Designing a minibinder against a RinA family phage transcriptional regulator

The site on this Halobacteroidaceae protein posed a problem of charge and fit. It was crowded with lysines and arginines, yet a tyrosine and a methionine lay among them, so a binder had to accommodate both positive charge and nonpolar surface.

Target sequence: MRQVEKVLYAYRDLKRASKRLRRRACTINDGIKSGYKAADIIPGRLSAVCYGGGQQENSAVIKDELLRIANKADELRKKVREDIEELKEEDPEFGEEMAIVIELKYFKKYKNKMIERKLLISERTLYRRRNNALEFLEKKELHLLCGEIMSLI

Starting 65-residue binder: EDEEEEEEFLRLIEELTDRQMYDLRNEFMDYDDGYIDDEDIENLFEFFVDDRDFFLEILERIKRQ

A model of the two together, with the target as the first chain:
């Protein structure tokens, strides 16, 4: 699987991760008021953030880190959307169809036969649209940004 | 219109077992993380709206298994 395809499939995971991180950041505020430790509500790498300071200081650091990561995930998702808009502009004839193919294949995760049926296109046409879109998107080097973010969530 | 179609869709899938729901999702969608989320349901609804007869044909096949 091309690295750009992994990024496109991850798009939906990044959306869910951003929502979870923002909800947890809000819970830390409530936890500070009610005496929660931020570590009790933060999974994974973020739960290992240092506890050396006071409880409020540690909670503020963890909240800021959660929001920072959520913002990075949203920035990648925005970049993906912007690159798809650029794809449409670069190919006036097929750009819209290529963008729809990317949406259906990677964001909505439809099987190829369902995409063919939905768009009324042949298997060969779907192959061409997808590959041309992927070649364009590969040049945007989205995988570099995605790798960084996926290591944090 | 959309509310009526959504209510019909929800009634059709409500009676499915967990296995039947998983099979329905896998008839339409390829990337399997072992999880059916709200977006999967929304996307199935969109297909139901776009191609009702085909969706129902697949659904009936799953229910007969």
């Amino acid at each position: 699987m091309r690295q750009v395809e992994k990024v496109l499939y991850a798009y939906r995971d990044l959306k869910r991760a951003s929502k979870r991180l923002r909800r947890r950041a809000c819970t830390i505020n409530d936890g500070i008021k009610s005496g929660y430790k931020a570590a009790d509500i933060i999974p994974g790498r973020l739960s290992a953030v240092c506890y050396g300071g006071g409880q409020q200081e540690n909670s503020a650091v963890i909240k800021d880190e959660l929001l920072r990561i959520a913002n990075k995930a949203d920035e990648l998702r925005k970049k993906v959307r912007e690159d798809i808009e650029e794809l449409k502009e670069e190919d006036p004839e097929f750009g819209e169809e290529m963008a729809i193919v990317i949406e259906l294949k990677y964001f909505k995760k439809y099987k190829n036969k369902m995409i063919e049926r939905k768009l009324l296109i042949s298997e060969r046409t779907l192959y061409r649209r997808r590959n041309n879109a992927l070649e364009f998107l590969e040049k945007k080097e989205l995988h570099l940004l995605c790798g960084e973010i996926m290591s944090l969530i | 219109e959309d509310e009526e179609e959504e209510e019909e869709f929800l009634r059709l899938i409500e009676e499915l077992t967990d296995r039947q729901m998983y099979d329905l999702r896998n008839e339409f969608m390829d990337y399997d993380d072992g999880y059916i989320d709200d977006e999967d349901i929304e996307n199935l609804f969109e297909f139901f709206v776009d191609d009702r007869d085909f969706f129902l044909e697949i659904l009936e096949r799953i229910k007969r298994q």

All structures and binding effects were computed, and none was tested by experiment.

Initially, the binder's Asp37, Glu39 and Asp40 faced a target helix bearing Arg12, Lys15 and Arg16. Binder residues 26 to 30 ran along the target's Lys109–Lys111 loop, while Phe47, Asp50, Asp51 and Phe54 met the helix bearing Met114, Arg117 and Lys118. Every replacement was made in the binder and compared with the current lead, at first the starting design.

Trial 1, Asp37→Tyr + Phe54→Val, was predicted to weaken binding. Loop residue 37 traded salt bridges with the target's Arg12 and Arg16 for packing against Arg16. In helix 4, the small valine only grazed Arg117, where phenylalanine had covered both it and Met114. Either loss could have been responsible.

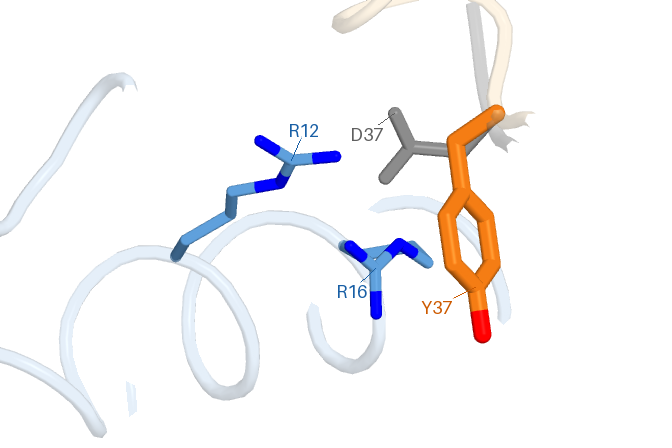
Asp37→Tyr beside target Arg12 and Arg16, with the old side chain gray, the new one orange and target residues blue. The close-ups each come from a single predicted structure, whose polar contacts are dashed; the text goes by what most predictions agree on, which may be fewer bonds.

In trial 2, Glu46→Trp + Phe54→Asp underperformed badly in silico. The variant had no reliable docked position, so its contacts could not be read. It had given up the helix 3 carboxylate that paired with target Lys108, along with the ring that rested on Met114 and Arg117.

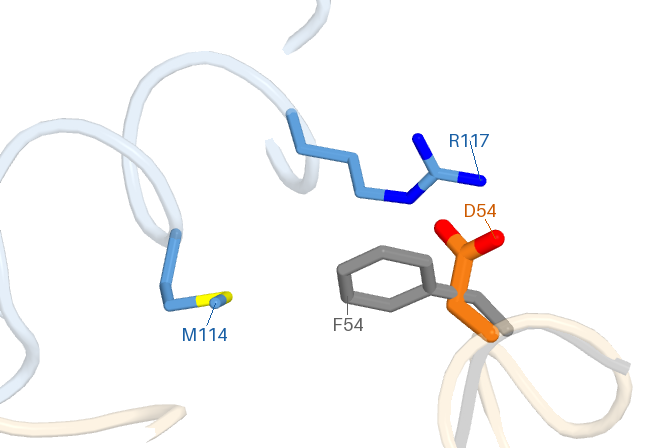
Phe54→Asp near target Met114 and Arg117, with the variant overlaid on the earlier design's pose.

Trial 3, Phe28→Trp + Glu39→Asp, was predicted to weaken binding sharply. In helix 2, tryptophan kept the backbone hydrogen bond to target Lys111 and the contact with Met114, but lost Tyr110. The shorter acid at 39, in helix 3, paired with Lys15 and Lys19 instead of Lys15 and Arg12. Both replacements preserved chemical class, which suggested that size mattered at one or both positions.

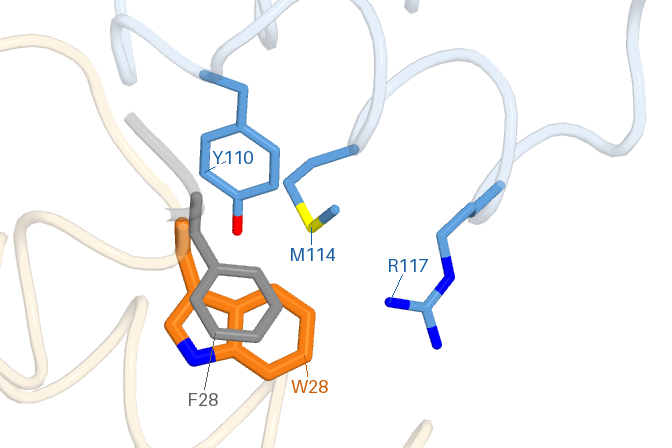
Phe28→Trp with target Tyr110, Met114 and Arg117.

Tyr31→Val + Asp37→Glu, in trial 4, was predicted to strengthen binding. Valine packed against target Lys109 from a loop position that had made no lasting contact. Glutamate retained the salt bridges to Arg12 and Arg16 and added packing on Arg16, plausibly through its extra methylene. The pair entered the current lead together.

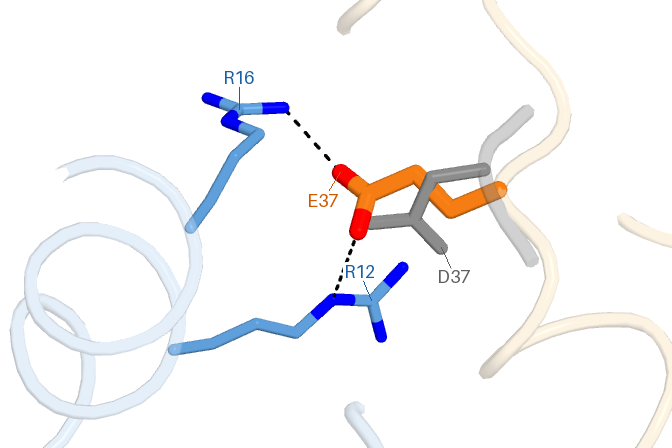
Asp37→Glu beside target Arg12 and Arg16.

With Asp32→Pro, trial 5 outperformed the current lead in silico, and the proline was kept. Neither residue held a steady contact with the target, so contacts did not explain the gain. Proline restricts backbone rotation and may have steadied the loop between the binding residues on either side.

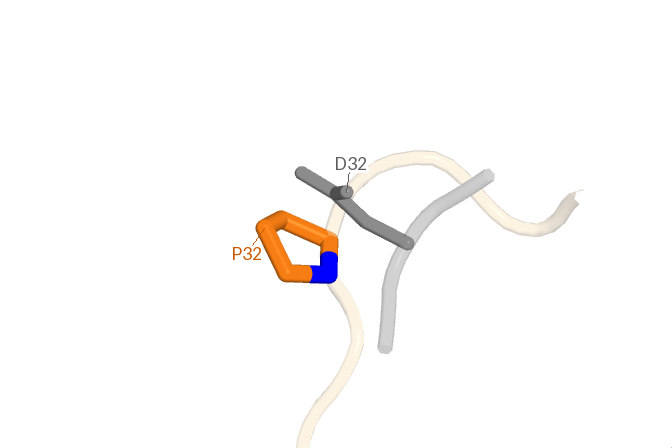
Asp32→Pro, with no target residue near enough to be drawn.

Trial 6, Asn26→Asp + Asp50→Ile, was predicted to weaken binding considerably. Residue 26, in helix 2, kept its hydrogen bond to target Lys111, a backbone contact. In helix 3, isoleucine packed against Lys118 in place of a salt bridge. The binder's Glu46 picked up that lysine, while Phe28 lost its packing on Tyr110.

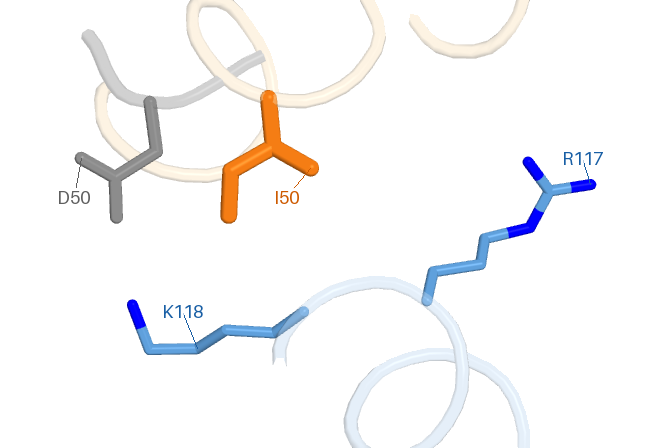
Asp50→Ile near target Arg117 and Lys118.

For trial 7, Phe47→Ala + Phe54→Trp fell far below the current lead in silico. No dependable binding arrangement emerged. Phe47 in helix 3 had spanned the target's Tyr110, Met114 and Lys118, a surface that a methyl group could hardly cover, but the simultaneous enlargement at 54 left the cause unresolved.

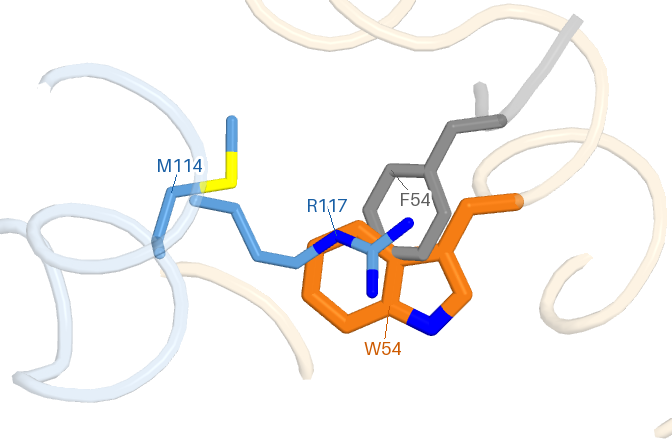
Phe54→Trp near target Met114 and Arg117.

Trial 8 took Phe54→Trp alone, which was predicted to weaken binding greatly. Tryptophan still lay against target Met114 and Arg117, but Tyr110 lost its packing with the binder's Phe28 and its backbone hydrogen bond with Asn43, making new contacts with Asn43 and Glu46 instead. The larger ring may have shifted how the binder sat.

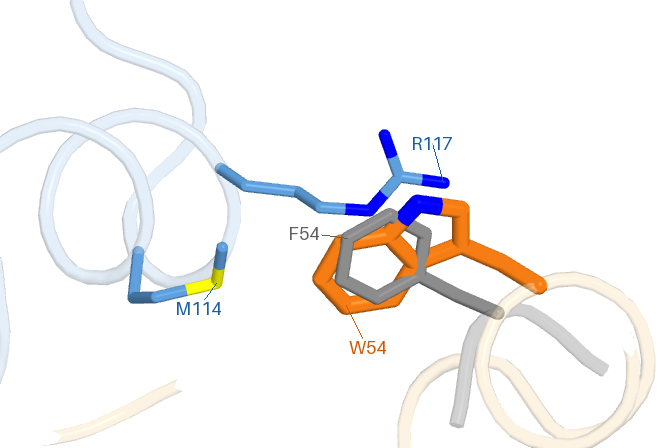
Phe54→Trp against target Met114 and Arg117.

In trial 9, Glu37→Asp underperformed in silico. Both acids formed salt bridges with target Arg12 and Arg16, so the longer side chain perhaps reached them with better geometry. This reversal suggested that glutamate had contributed to the gain in trial 4, although it left the share of Val31 unknown.

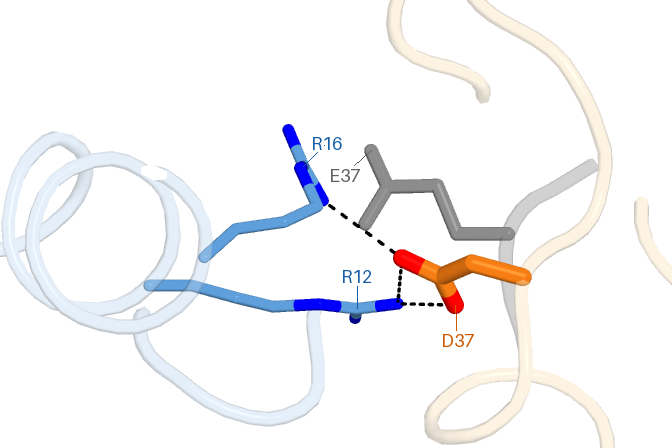
Glu37→Asp beside target Arg12 and Arg16.

Asp50→Ile + Phe54→Trp, in trial 10, was predicted to weaken binding substantially. Isoleucine again exchanged the salt bridge to target Lys118 for packing, and tryptophan reached Lys113 as well as Met114 and Arg117. Meanwhile, the binder's Phe28 left Tyr110, and Met29 left both Lys109 and Tyr110. The added nonpolar contact apparently came at the expense of the hold on the target loop.

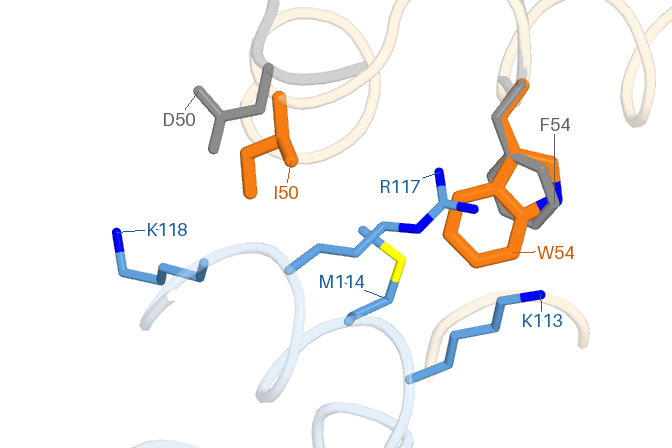
Asp50→Ile + Phe54→Trp with target Lys113, Met114, Arg117 and Lys118, the old binder overlaid on the new pose.

Trial 11, Asp50→Ile by itself, underperformed by a wide margin in silico. Packing on target Lys118 replaced the salt bridge, and Glu46 again paired with that lysine. Farther away, Phe28 lost Tyr110 and Glu39 lost Arg12. The replacement was thus damaging without a partner, probably because a charge pair here helped align the wider interface.

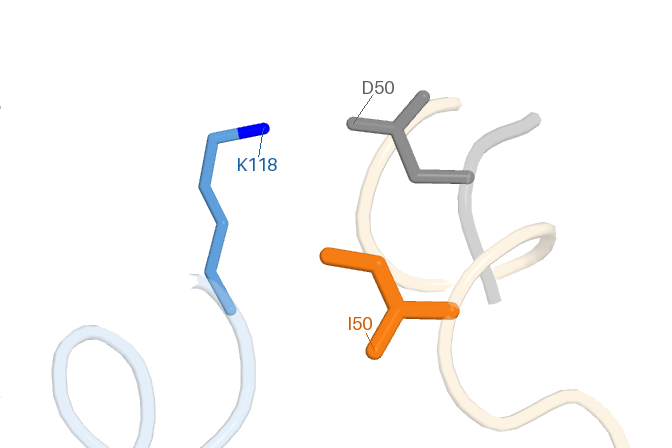
Asp50→Ile beside target Lys118.

In trial 12, Glu1→Asn + Met29→Phe was predicted to strengthen binding, and both were carried forward. Residue 1 had no stable target contact before or after. In the loop, phenylalanine packed on the same Lys109 and Tyr110 as methionine had. A flat, rigid ring may have fitted them better, but the two replacements were not separated.

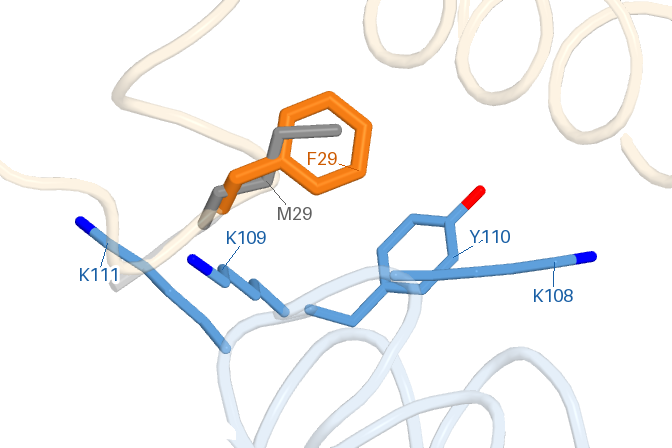
Met29→Phe with target Lys108, Lys109, Tyr110 and Lys111.

Trial 13, Phe54→Met + Ile58→Met, markedly underperformed the current lead in silico. Methionine at 54 preserved the contacts with target Met114 and Arg117, while residue 58, also in helix 4, lost a marginal contact with Met114. That small difference explained little, though two flexible side chains may have packed less snugly than a ring and a branched chain.

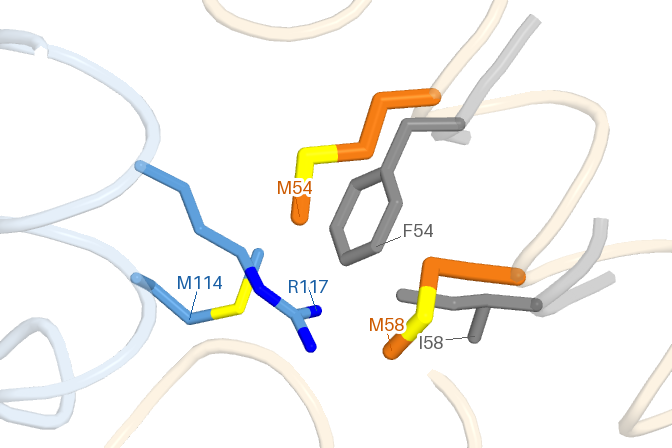
Phe54→Met + Ile58→Met near target Met114 and Arg117.

A large weakening of binding was predicted for trial 14, Asn43→Lys + Phe47→Asn, both in helix 3. Lysine hydrogen-bonded to the backbone of target Lys108, but gave up the bond to Tyr110 and brought positive charge close to Arg12. Asparagine at 47 hydrogen-bonded to Tyr110 and Lys118 but no longer covered Met114. Salt bridges from the binder's Glu37, Glu39 and Asp50 also broke. Repulsion and lost packing were both plausible causes.

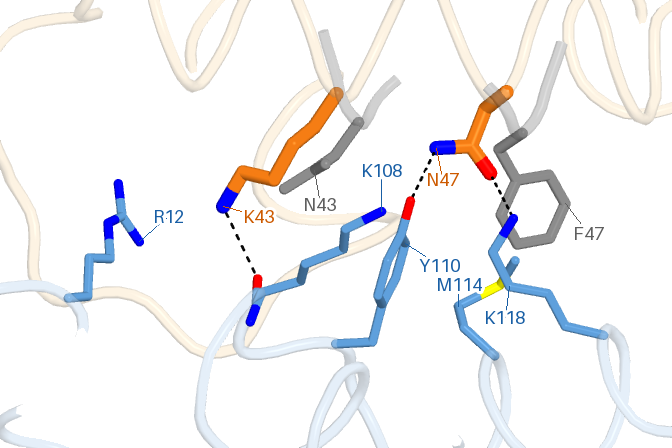
Asn43→Lys + Phe47→Asn with target Arg12, Lys108, Tyr110, Met114 and Lys118.

Trial 15, Glu37→Gln + Asp51→Trp, was predicted to weaken binding severely. Glutamine made hydrogen bonds to target Arg12 and Arg16 where there had been salt bridges. Tryptophan at loop position 51 packed on Arg117, Lys118 and Leu120, but surrendered the charge pair with Arg117. Neutral contacts seemed a poor exchange for two acids on so basic a surface.

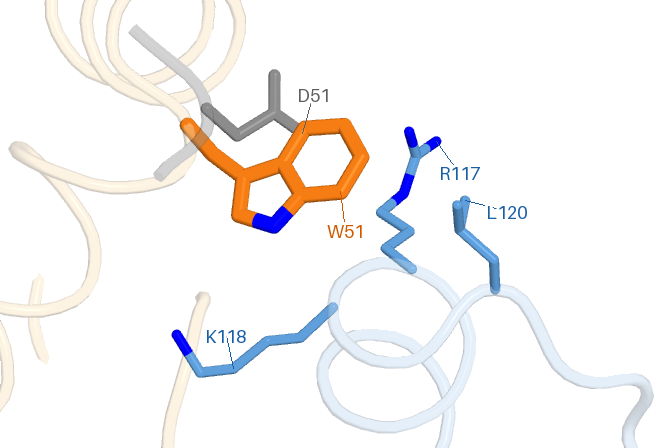
Asp51→Trp with target Arg117, Lys118 and Leu120.

In trial 16, Phe29→Tyr fared far worse in silico than the current lead. Tyrosine kept the packing on target Lys109 and Tyr110 and added Lys108, so the contacts offered no clear explanation. Its hydroxyl may have been crowded, or shielded from water without a good hydrogen-bond partner.

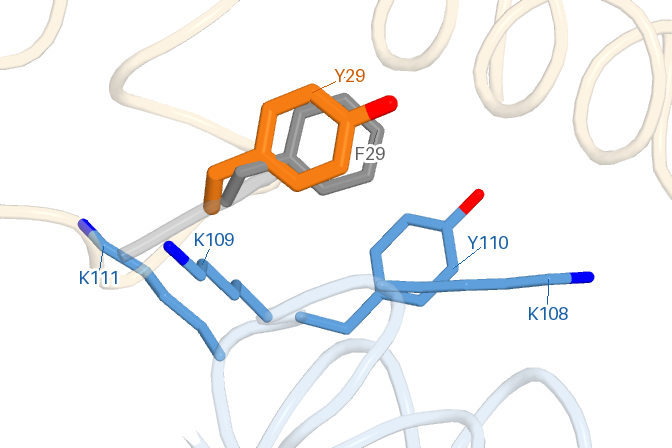
Phe29→Tyr with target Lys108, Lys109, Tyr110 and Lys111.

Glu39→Gln + Glu46→Phe, in trial 17, was predicted to weaken binding heavily. The model could not place the variant with confidence. Helix 3 had lost two acids, one paired with target Arg12 and Lys15 and the other with Lys108, which probably removed much of its electrostatic anchoring.

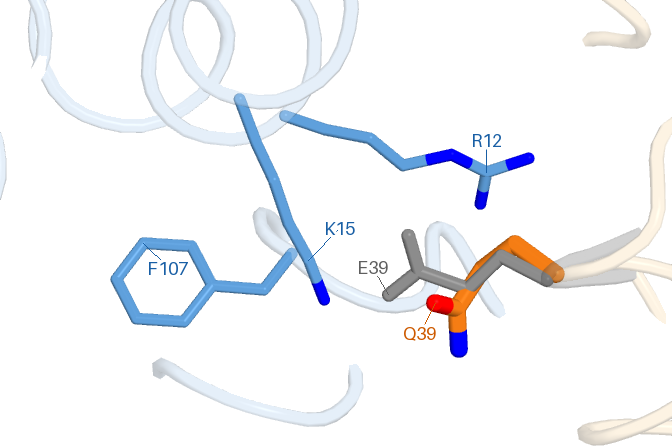
Glu39→Gln near target Arg12, Lys15 and Phe107, with the variant overlaid on the earlier design's pose.

The best design overall came from trial 12 and carried Glu1→Asn + Met29→Phe + Tyr31→Val + Asp32→Pro + Asp37→Glu. It far outperformed the starting design in silico, with a confidently modeled interface.

Final sequence: NDEEEEEEFLRLIEELTDRQMYDLRNEFFDVPDGYIEDEDIENLFEFFVDDRDFFLEILERIKRQ

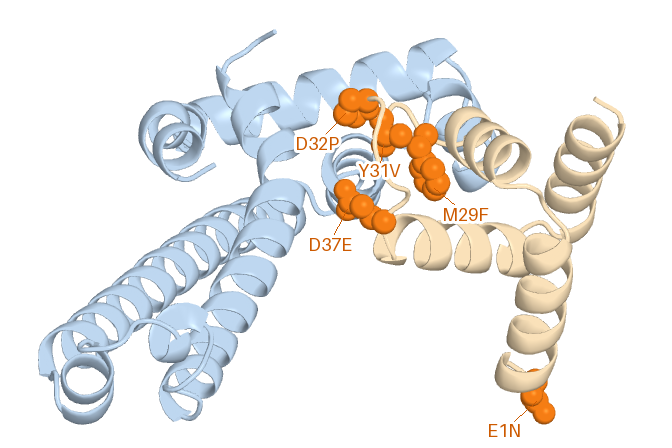
The final complex, with the target pale blue, the binder pale orange and side chains that differ from the start as orange spheres.

The predictions favored a binder with acids around a closely fitted aromatic center. Glutamate suited position 37 better than aspartate opposite target Arg12 and Arg16, and Asp50 was preferred to isoleucine opposite Lys118. The binder's Glu39, Asp40, Glu46 and Asp51 completed the pairing with Arg12, Lys15, Lys108 and Arg117, although their individual contributions were not isolated.

At the center, the favored design had phenylalanines at 28, 29, 47 and 54 covering the target's Tyr110, Met114 and neighboring basic side chains. Backbone hydrogen bonds from binder residues 26, 28, 30 and 43 held the Lys109–Lys111 loop, with Val31 packed alongside and proline preferred at 32. The predictions argued against tyrosine at 29, tryptophan at 54 and isoleucine at 50. On evidence from paired replacements, they also discouraged shrinking the aromatic rings, neutralizing other interface acids or placing positive charge near Arg12.